Mutating a minibinder against an HK97 gp10 family phage protein

The surface this binder covered was an arginine-rich helix with a hydrophobic patch along one face, together with several neighbouring loops. It belongs to an HK97 gp10 family phage protein from Actinomycetota.

Target sequence: MSNERSQREQDARRRLDMVAAAARNESAAAQVLVDEFVAEAKRRGLRPEPLQAVLLNGTRVKSDQEGWYLNSRRTLAIAPDGRFFQLLATGSFLTRFTGVRLHPSPPPIEVGRGGRDGETGDLKDFLARTLDEYSRRQA

Starting binder, 80 residues: QSEILEEFFEELREVFLNDAPPEVLEEVITEAPHEVDPDSLYILFAQFRQYLRSNAHEDPERSERKQEELEKLFIRLLAQ

Here is the predicted structure of the unmutated complex.
């Protein structure tokens, strides 16, 4: 029995725990920004709208949630209760008729991390833009 | 690489949410994309663990057992 396998697993667990702690700290900071966004959206009377998910083939399907879209691709959204949603989903042909149940994700502090094209940037900037866009639409 | 990781994360979520047997979970995890950076796998598994904890309300005891099994598989893969 090699002690090397046990050591590699202990090292992997330690590293995963360290990465997970950093991820929790990041999402906690992001959640503060999301909560502030929700409070401001409610203060302005911004009405949430039904959210659609996006299947991997690009098809949009109905979901069980409402909220505010954060980006032009409509792949990110926030619900009035402060939950954050990534709107990519897997689904079958029947999903077009039944819709999808969305499950919340921890919010990132930086949107589009690792992407090349499209929308990237700090979450706070996306949130500020979203407040302004919905304010104009409902004015 | 970002798109590949997003699709893998969604596959894991679907398998977990559909209460797949441990054998299916193991198969999905052992077939993790090979072209991705190993550090990215640590980040992905950390994010998935956080996601699972956020969504543990339906059956806390069953969810905890499945999370423990998933963590063992993650560690085994990461330690290769």
């Amino acid at each position: 029995m090699s002690n090397e396998r046990s050591q590699r697993e202990q090292d992997a667990r330690r590293r995963l725990d360290m990465v997970a702690a950093a991820a929790r700290n990041e999402s906690a900071a992001a959640q503060v920004l999301v909560d502030e966004f929700v409070a401001e959206a409610k203060r302005r009377g911004l009405r949430p709208e039904p959210l659609q998910a996006v299947l991997l083939n690009g098809t949009r399907v109905k979901s069980d949630q409402e909220g505010w879209y954060l980006n032009s691709r409509r792949t990110l959204a926030i619900a009035p209760d402060g939950r954050f949603f990534q709107l990519l989903a897997t689904g079958s042909f029947l999903t077009r008729f039944t819709g999808v149940r969305l499950h919340p994700s921890p919010p990132p502090i930086e949107v589009g991390r690792g992407g090349r094209d499209g929308e990237t940037g700090d979450l706070k900037d996306f949130l500020a833009r979203t407040l302004d866009e919905y304010s104009r639409r409902q004015a | 690489q970002s798109e590949i990781l997003e699709e893998f994360f969604e596959e894991l979520r679907e398998v977990f949410l559909n209460d797949a047997p441990p054998e299916v979970l193991e198969e999905v995890i052992t077939e993790a994309p090979h072209e991705v950076d190993p550090d990215s796998l640590y980040i992905l598994f950390a994010q998935f663990r956080q996601y699972l904890r956020s969504n543990a309300h339906e059956d806390p005891e069953r969810s905890e057992r499945k999370q423990e099994e998933l963590e063992k598989l993650f560690i085994r893969l990461l330690a290769q």

All structures and binding outcomes here were computed, and none was measured. Each mutant was made from the baseline, meaning the best design so far, and mutations always refer to the binder.

1. Y51F removed the hydroxyl from Tyr51 in binder helix 3, which lay against target His103 and Pro104. In the computational screen, it was predicted to weaken binding greatly. No reliable binding arrangement emerged. The hydroxyl may have helped seat the ring, although the contacts showed no hydrogen bond to explain this.

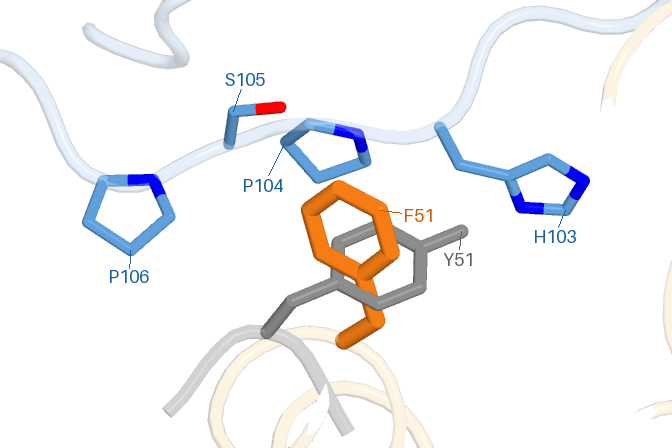
Y51F with target His103 to Pro106, showing the old side chain in gray, the new one in orange and target residues in blue. Here and below, any dashes link polar atoms that lie close in one sampled model; the discussion ignores those that don't recur across predictions.

2. L17Y+Y42E+I43F+Y51E changed Leu17 and Tyr51, both against target His103, Tyr42, against target Ala12, Arg15 and Leu16, and Ile43, which grazed target Val19. Carrying these, the binder was predicted to bind worse than the baseline. Glu42 formed a salt bridge with target Arg15, Phe43 spread along the target helix, and Glu51 moved to target Ser105 and Pro106. Those contacts may not have repaid the loss of two tyrosine rings.

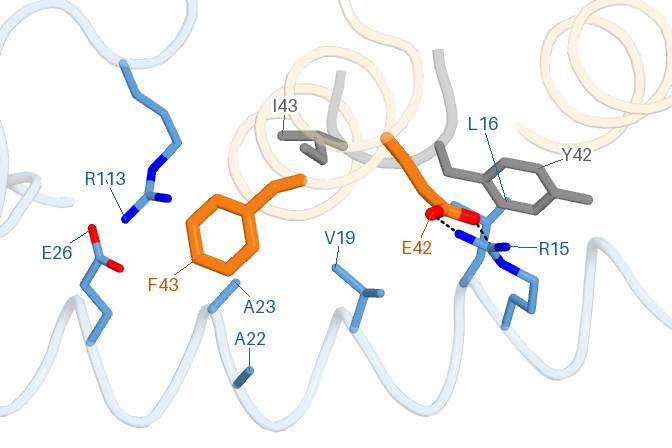
Y42E+I43F with target Arg15, Leu16, Val19, Ala23 and Arg113.

3. S54L replaced a helix 3 serine that had no consistent target contact. This variant was predicted to gain affinity and became the baseline. Leu54 rested on target Ser105 and Pro106, and binder Glu58 gained a salt bridge with target Arg101. Leucine probably helped by covering the nonpolar proline ring.

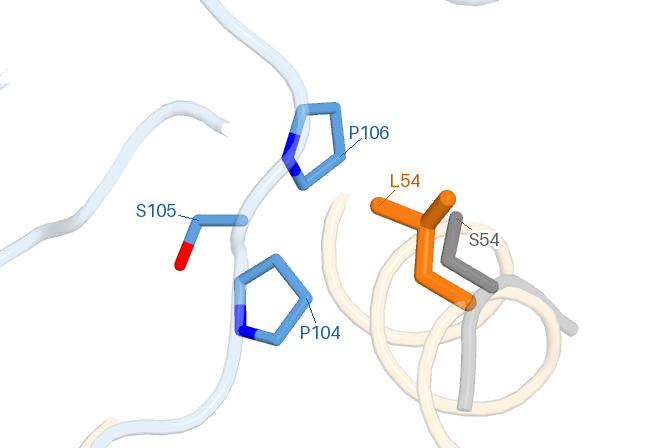
S54L with target Pro104, Ser105 and Pro106.

4. Y51F was now tried with Leu54 present and Tyr51 leaning on target His103. What it did in the model, basically, was reduce binding sharply. Again the binder could not be placed reliably, so the new leucine apparently could not compensate.

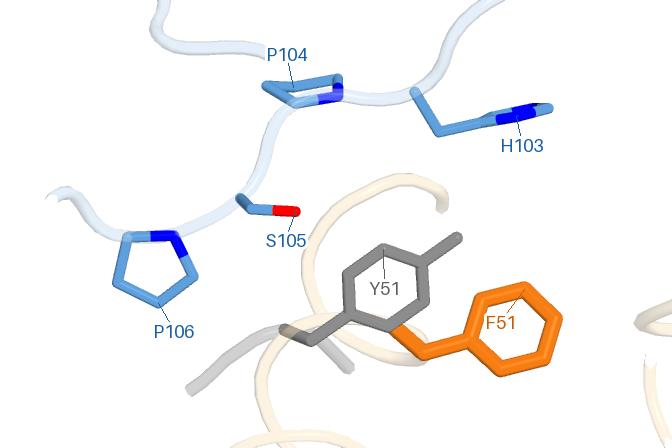
Y51F with target His103, Pro104, Ser105 and Pro106.

5. E6M+Y51A+I75Y+R76S changed Glu6, which brushed target Leu88, Tyr51 on target His103, Ile75, nestled among target Glu9, Ala12, Arg13 and Leu16, and Arg76, near the like charge of target Arg5. My reading of the prediction was that binding weakened severely. No dependable complex formed. Losing the ring at 51 or crowding position 75 could have been responsible.

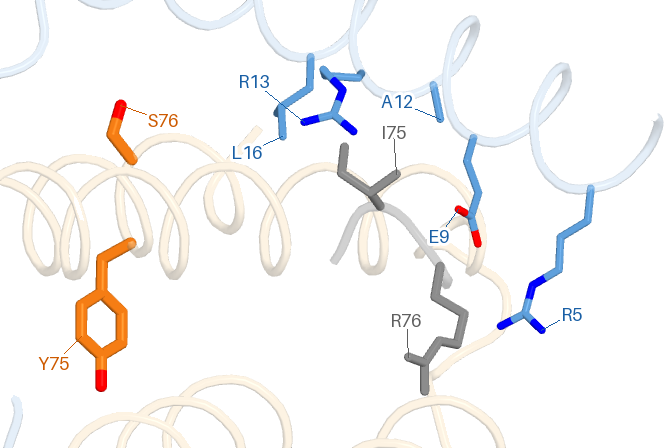
I75Y+R76S with target Arg5, Glu9, Ala12, Arg13 and Leu16.

6. E10A shortened a helix 1 glutamate that touched target Ala89 and Thr90 and hydrogen-bonded to the latter's backbone. The computed outcome was a loss of binding. Ala10 met target Leu88 instead, while binder Leu17 and Ile75 lost contacts. The missing hydrogen bond was a likely cost on this baseline.

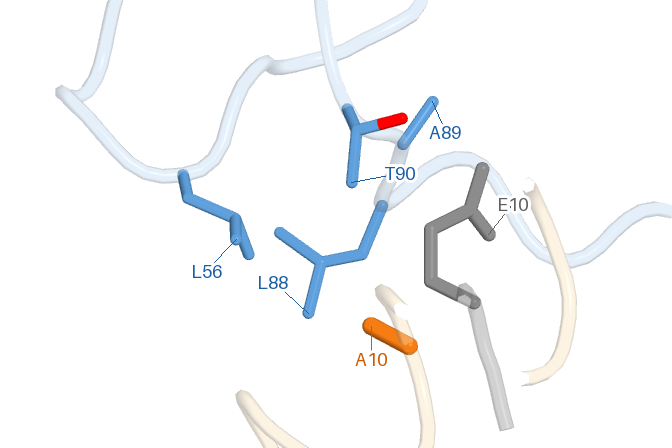
E10A with target Leu56, Leu88, Ala89 and Thr90.

7. A46D replaced a helix 3 alanine sitting against target Val19 and Ala20. The screen predicted much weaker binding. Asp46 faced the same residues, and binder Arg49 lost its salt bridge to target Asp17. Burying a carboxylate against nonpolar side chains probably stripped it of water without supplying a partner.

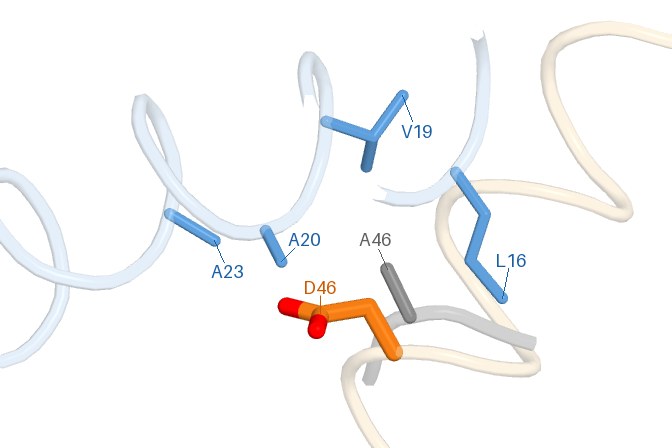
A46D with target Leu16, Val19, Ala20 and Ala23.

8. E14I replaced a helix 1 glutamate hydrogen-bonded to target Thr90. Carrying it, the binder was expected to bind much like the baseline, so it was not kept. Ile14 still touched Thr90, and binder Glu6 gained a salt bridge with target Arg116, perhaps offsetting the lost bond.

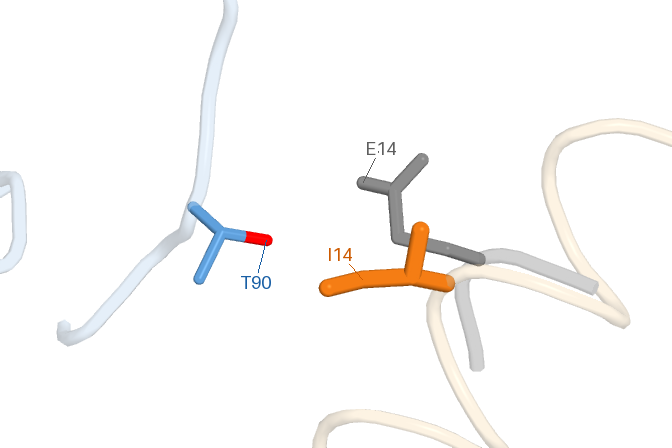
E14I with target Thr90.

9. V28I+I43Q+Y51F+H57G changed Val28 and His57, neither in regular target contact, Ile43, at the edge of target Val19, and Tyr51 on target His103. The variant was predicted to keep roughly the baseline's affinity and was set aside. Gln43 settled against Val19, and Phe51 stayed on His103. The tyrosine hydroxyl thus seemed dispensable in this combination, though which mutation compensated was unclear.

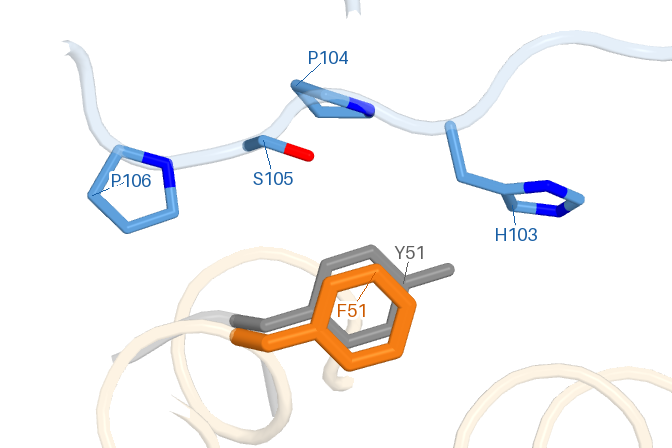
Y51F with the target loop from His103 to Pro106.

10. E3R+F45H+Q50G+R53E changed Glu3 and Arg53, which lacked stable contacts, Phe45, which skimmed target Leu16, and Gln50, which touched target Ala23, Arg24 and Pro106 and hydrogen-bonded to target Ser27. What the set did, basically, was boost predicted binding, and all four mutations joined the baseline. Glu53 formed a salt bridge with Arg24, while His45 and binder Phe74 closed onto Leu16. Arg3 and Gly50 made only glancing contacts. Better charge matching and packing were plausible reasons, but no mutation was tested alone.

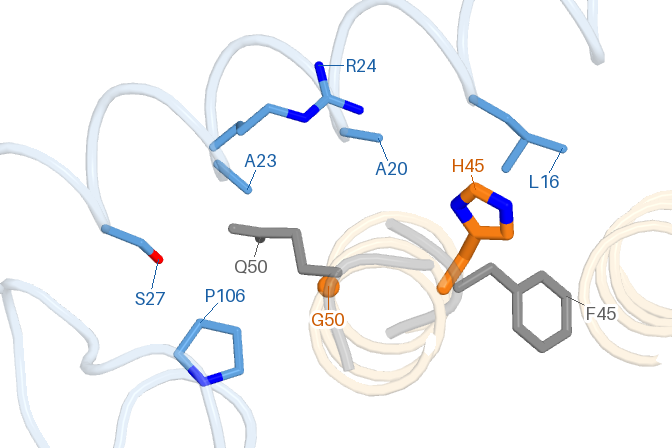
Q50G+F45H with target Leu16, Ala23, Arg24, Ser27 and Pro106.

11. F9H+D39V+I43M+Y51R changed Phe9 and Ile43, which grazed target Gly114 and Arg113 respectively, Asp39, salt-bridged to target Arg15, and Tyr51 on target His103. My take from the model was that binding became far weaker. It found no convincing placement. Removing an acid and adding an arginine may have suited this positively charged surface poorly.

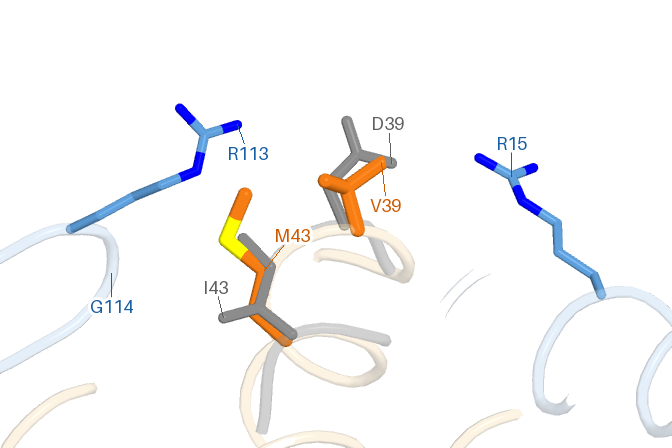
I43M+D39V with target Arg15, Arg113 and Gly114.

12. E14F+H45Y+Q47E+L54V changed Glu14, bonded to the target Thr90 backbone, His45 on target Leu16, Gln47, just reaching target Arg113, and Leu54 on target Pro104 to Pro106. The predicted outcome was no real change in binding, and the baseline stood. Phe14 reached a hydrophobic cluster including target Leu56 and Leu88, Tyr45 held Leu16, and Val54 kept both prolines. Binder Asp39 and Arg49 lost their salt bridges, possibly cancelling any gain.

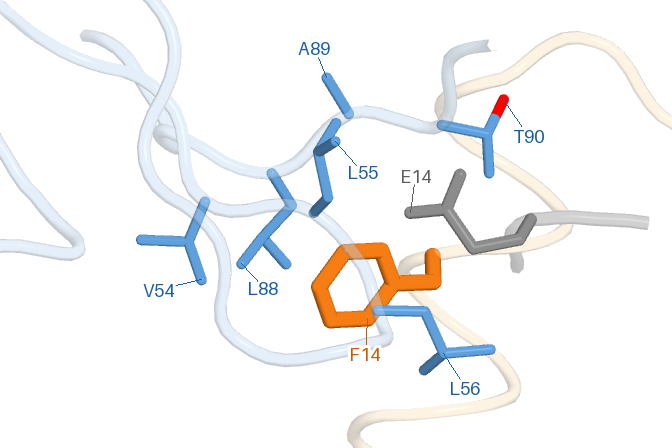
E14F with target Val54 to Leu56 and Leu88 to Thr90.

13. E10T+E14S+R49D+L78E changed Glu10 on target Leu88, Glu14 on target Thr90, Arg49, paired with target Asp17, and Leu78 on target Leu16. In the screen, the set was predicted to weaken binding greatly. The binder shifted, with Thr10 brushing target Arg113, Ser14 meeting Leu88, and Asp49 and Glu78 out of contact. An acid facing Asp17 and another facing a leucine were the likeliest problems.

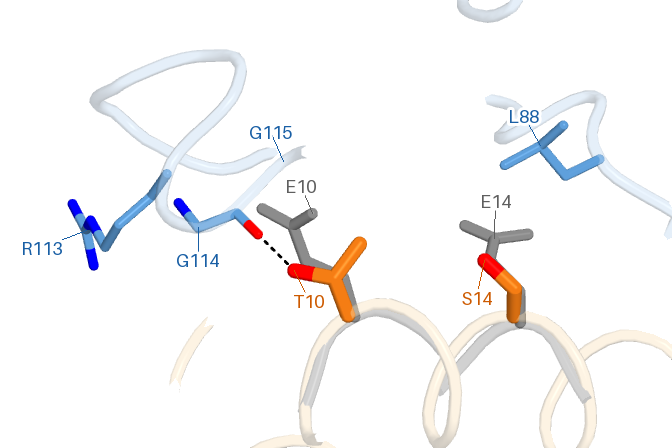
E10T+E14S with target Leu88, Arg113, Gly114 and Gly115.

14. E10A was repeated on a baseline where Glu10 lay against target Leu88. Carrying it, the binder was predicted to bind better, and the mutation was kept. Ala10 stayed on Leu88, binder Arg13 hydrogen-bonded to that residue's backbone, and binder Phe9 and Leu17 reached target Gln86 and His103 respectively. Unlike in mutant 6, the glutamate had no hydrogen bond to lose, so trimming it probably let helix 1 settle closer.

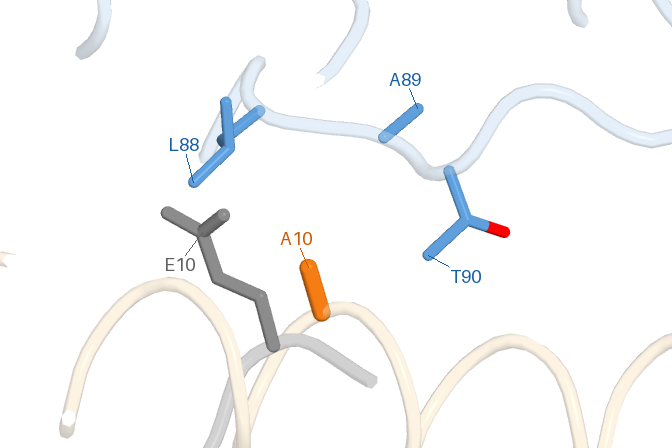
E10A with target Leu88, Ala89 and Thr90.

15. E71L replaced a helix 4 glutamate salt-bridged to target Arg13. The variant was predicted to lose much of its affinity. No trustworthy complex was obtained, suggesting that this charge pair, which leucine cannot form, helped anchor helix 4.

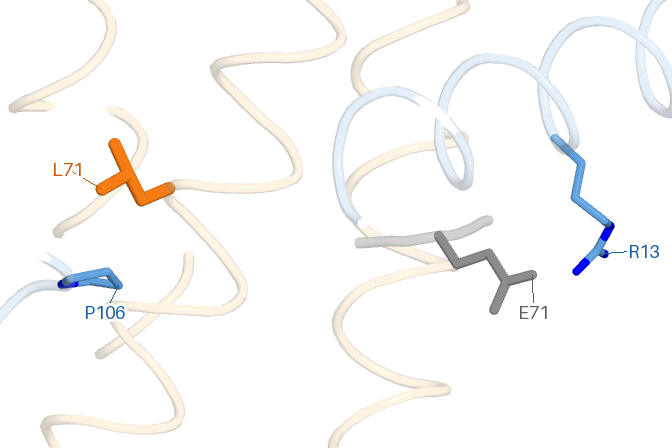
E71L with target Arg13 and Pro106.

16. E11W replaced a helix 1 glutamate resting on target Thr90. What it did, basically, was cut modelled binding sharply. Trp11 hardly reached Thr90, and binder Phe9 and Leu17 lost their recently gained contacts. The bulky ring may have unsettled helix 1.

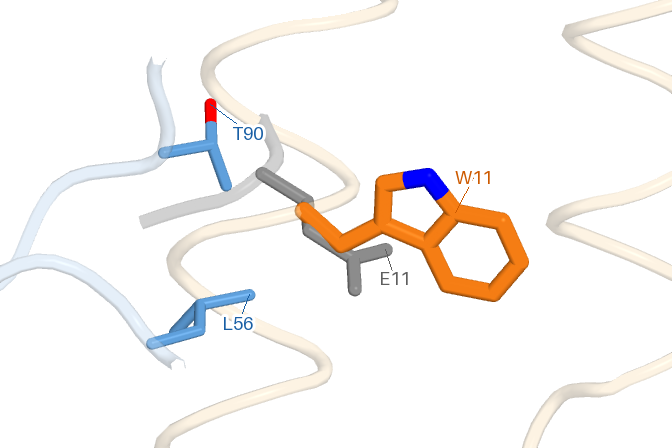
E11W with target Leu56 and Thr90.

17. E11K+H45Y+G50E+Y51F changed Glu11 on target Thr90, His45 on target Leu16, Gly50, grazing target Pro106, and Tyr51 on target His103 to Ser105. My reading was that predicted binding fell steeply. Yet the new residues kept those partners, Lys11 added target Leu56, and Glu50 hydrogen-bonded to target Ser27. Binder Glu6, Phe9 and Leu54 lost some packing, but the contacts did not readily explain so large a drop.

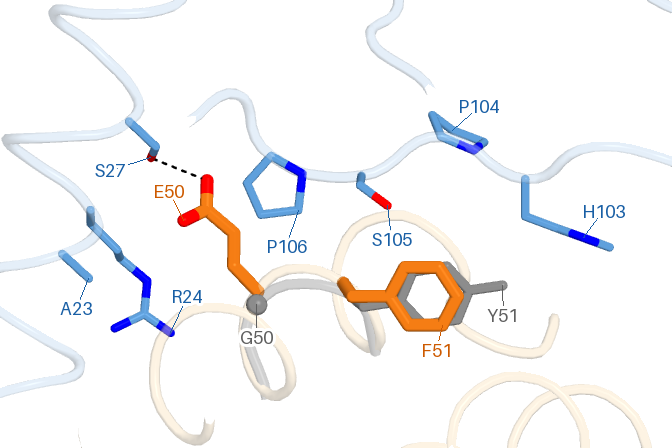
Y51F+G50E with target Ser27 and His103 to Pro106.

The best design was mutant 14, carrying E3R+A10 substitution E10A and, in helix 3, F45H+Q50G+R53E+S54L. It was predicted to bind far better than the start, with a confidently modelled interface.

Final sequence: QSRILEEFFAELREVFLNDAPPEVLEEVITEAPHEVDPDSLYILHAQFRGYLELNAHEDPERSERKQEELEKLFIRLLAQ

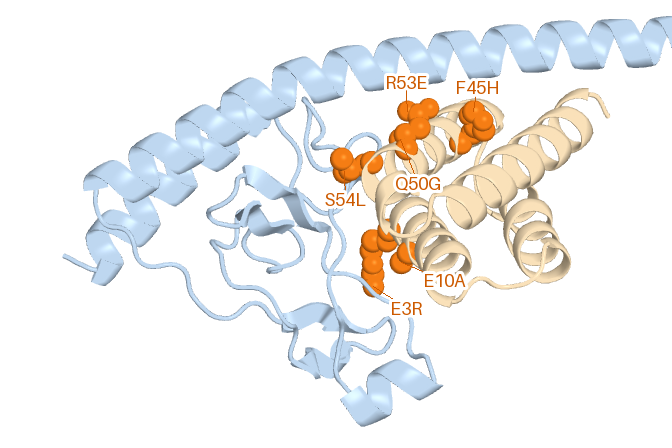
The final complex, with the target pale blue, the binder pale orange and side chains that differ from the start as orange spheres.

Overall, the predictions favored covering target Leu16, Val19 and Ala20 with uncharged side chains: binder Tyr42, His45, Phe74, Leu78 and a small Ala46, with Ile75 alongside. Around that patch they favored opposite charges, pairing binder Arg49, Glu53, Glu58 and Glu71 with target Asp17, Arg24, Arg101 and Arg13 respectively. The target's His103 to Pro106 loop was best served by leucine at binder position 54 and an aromatic ring at 51, most reliably tyrosine. Against target Leu88, alanine at binder position 10 was favored only once the glutamate there had no hydrogen bond to give up.

The predictions argued against putting acids on the hydrophobic patch, replacing binder Glu71 with leucine, or placing tryptophan at position 11. Extra contacts did not by themselves improve modelled binding, particularly when existing salt bridges or packing were lost along the way.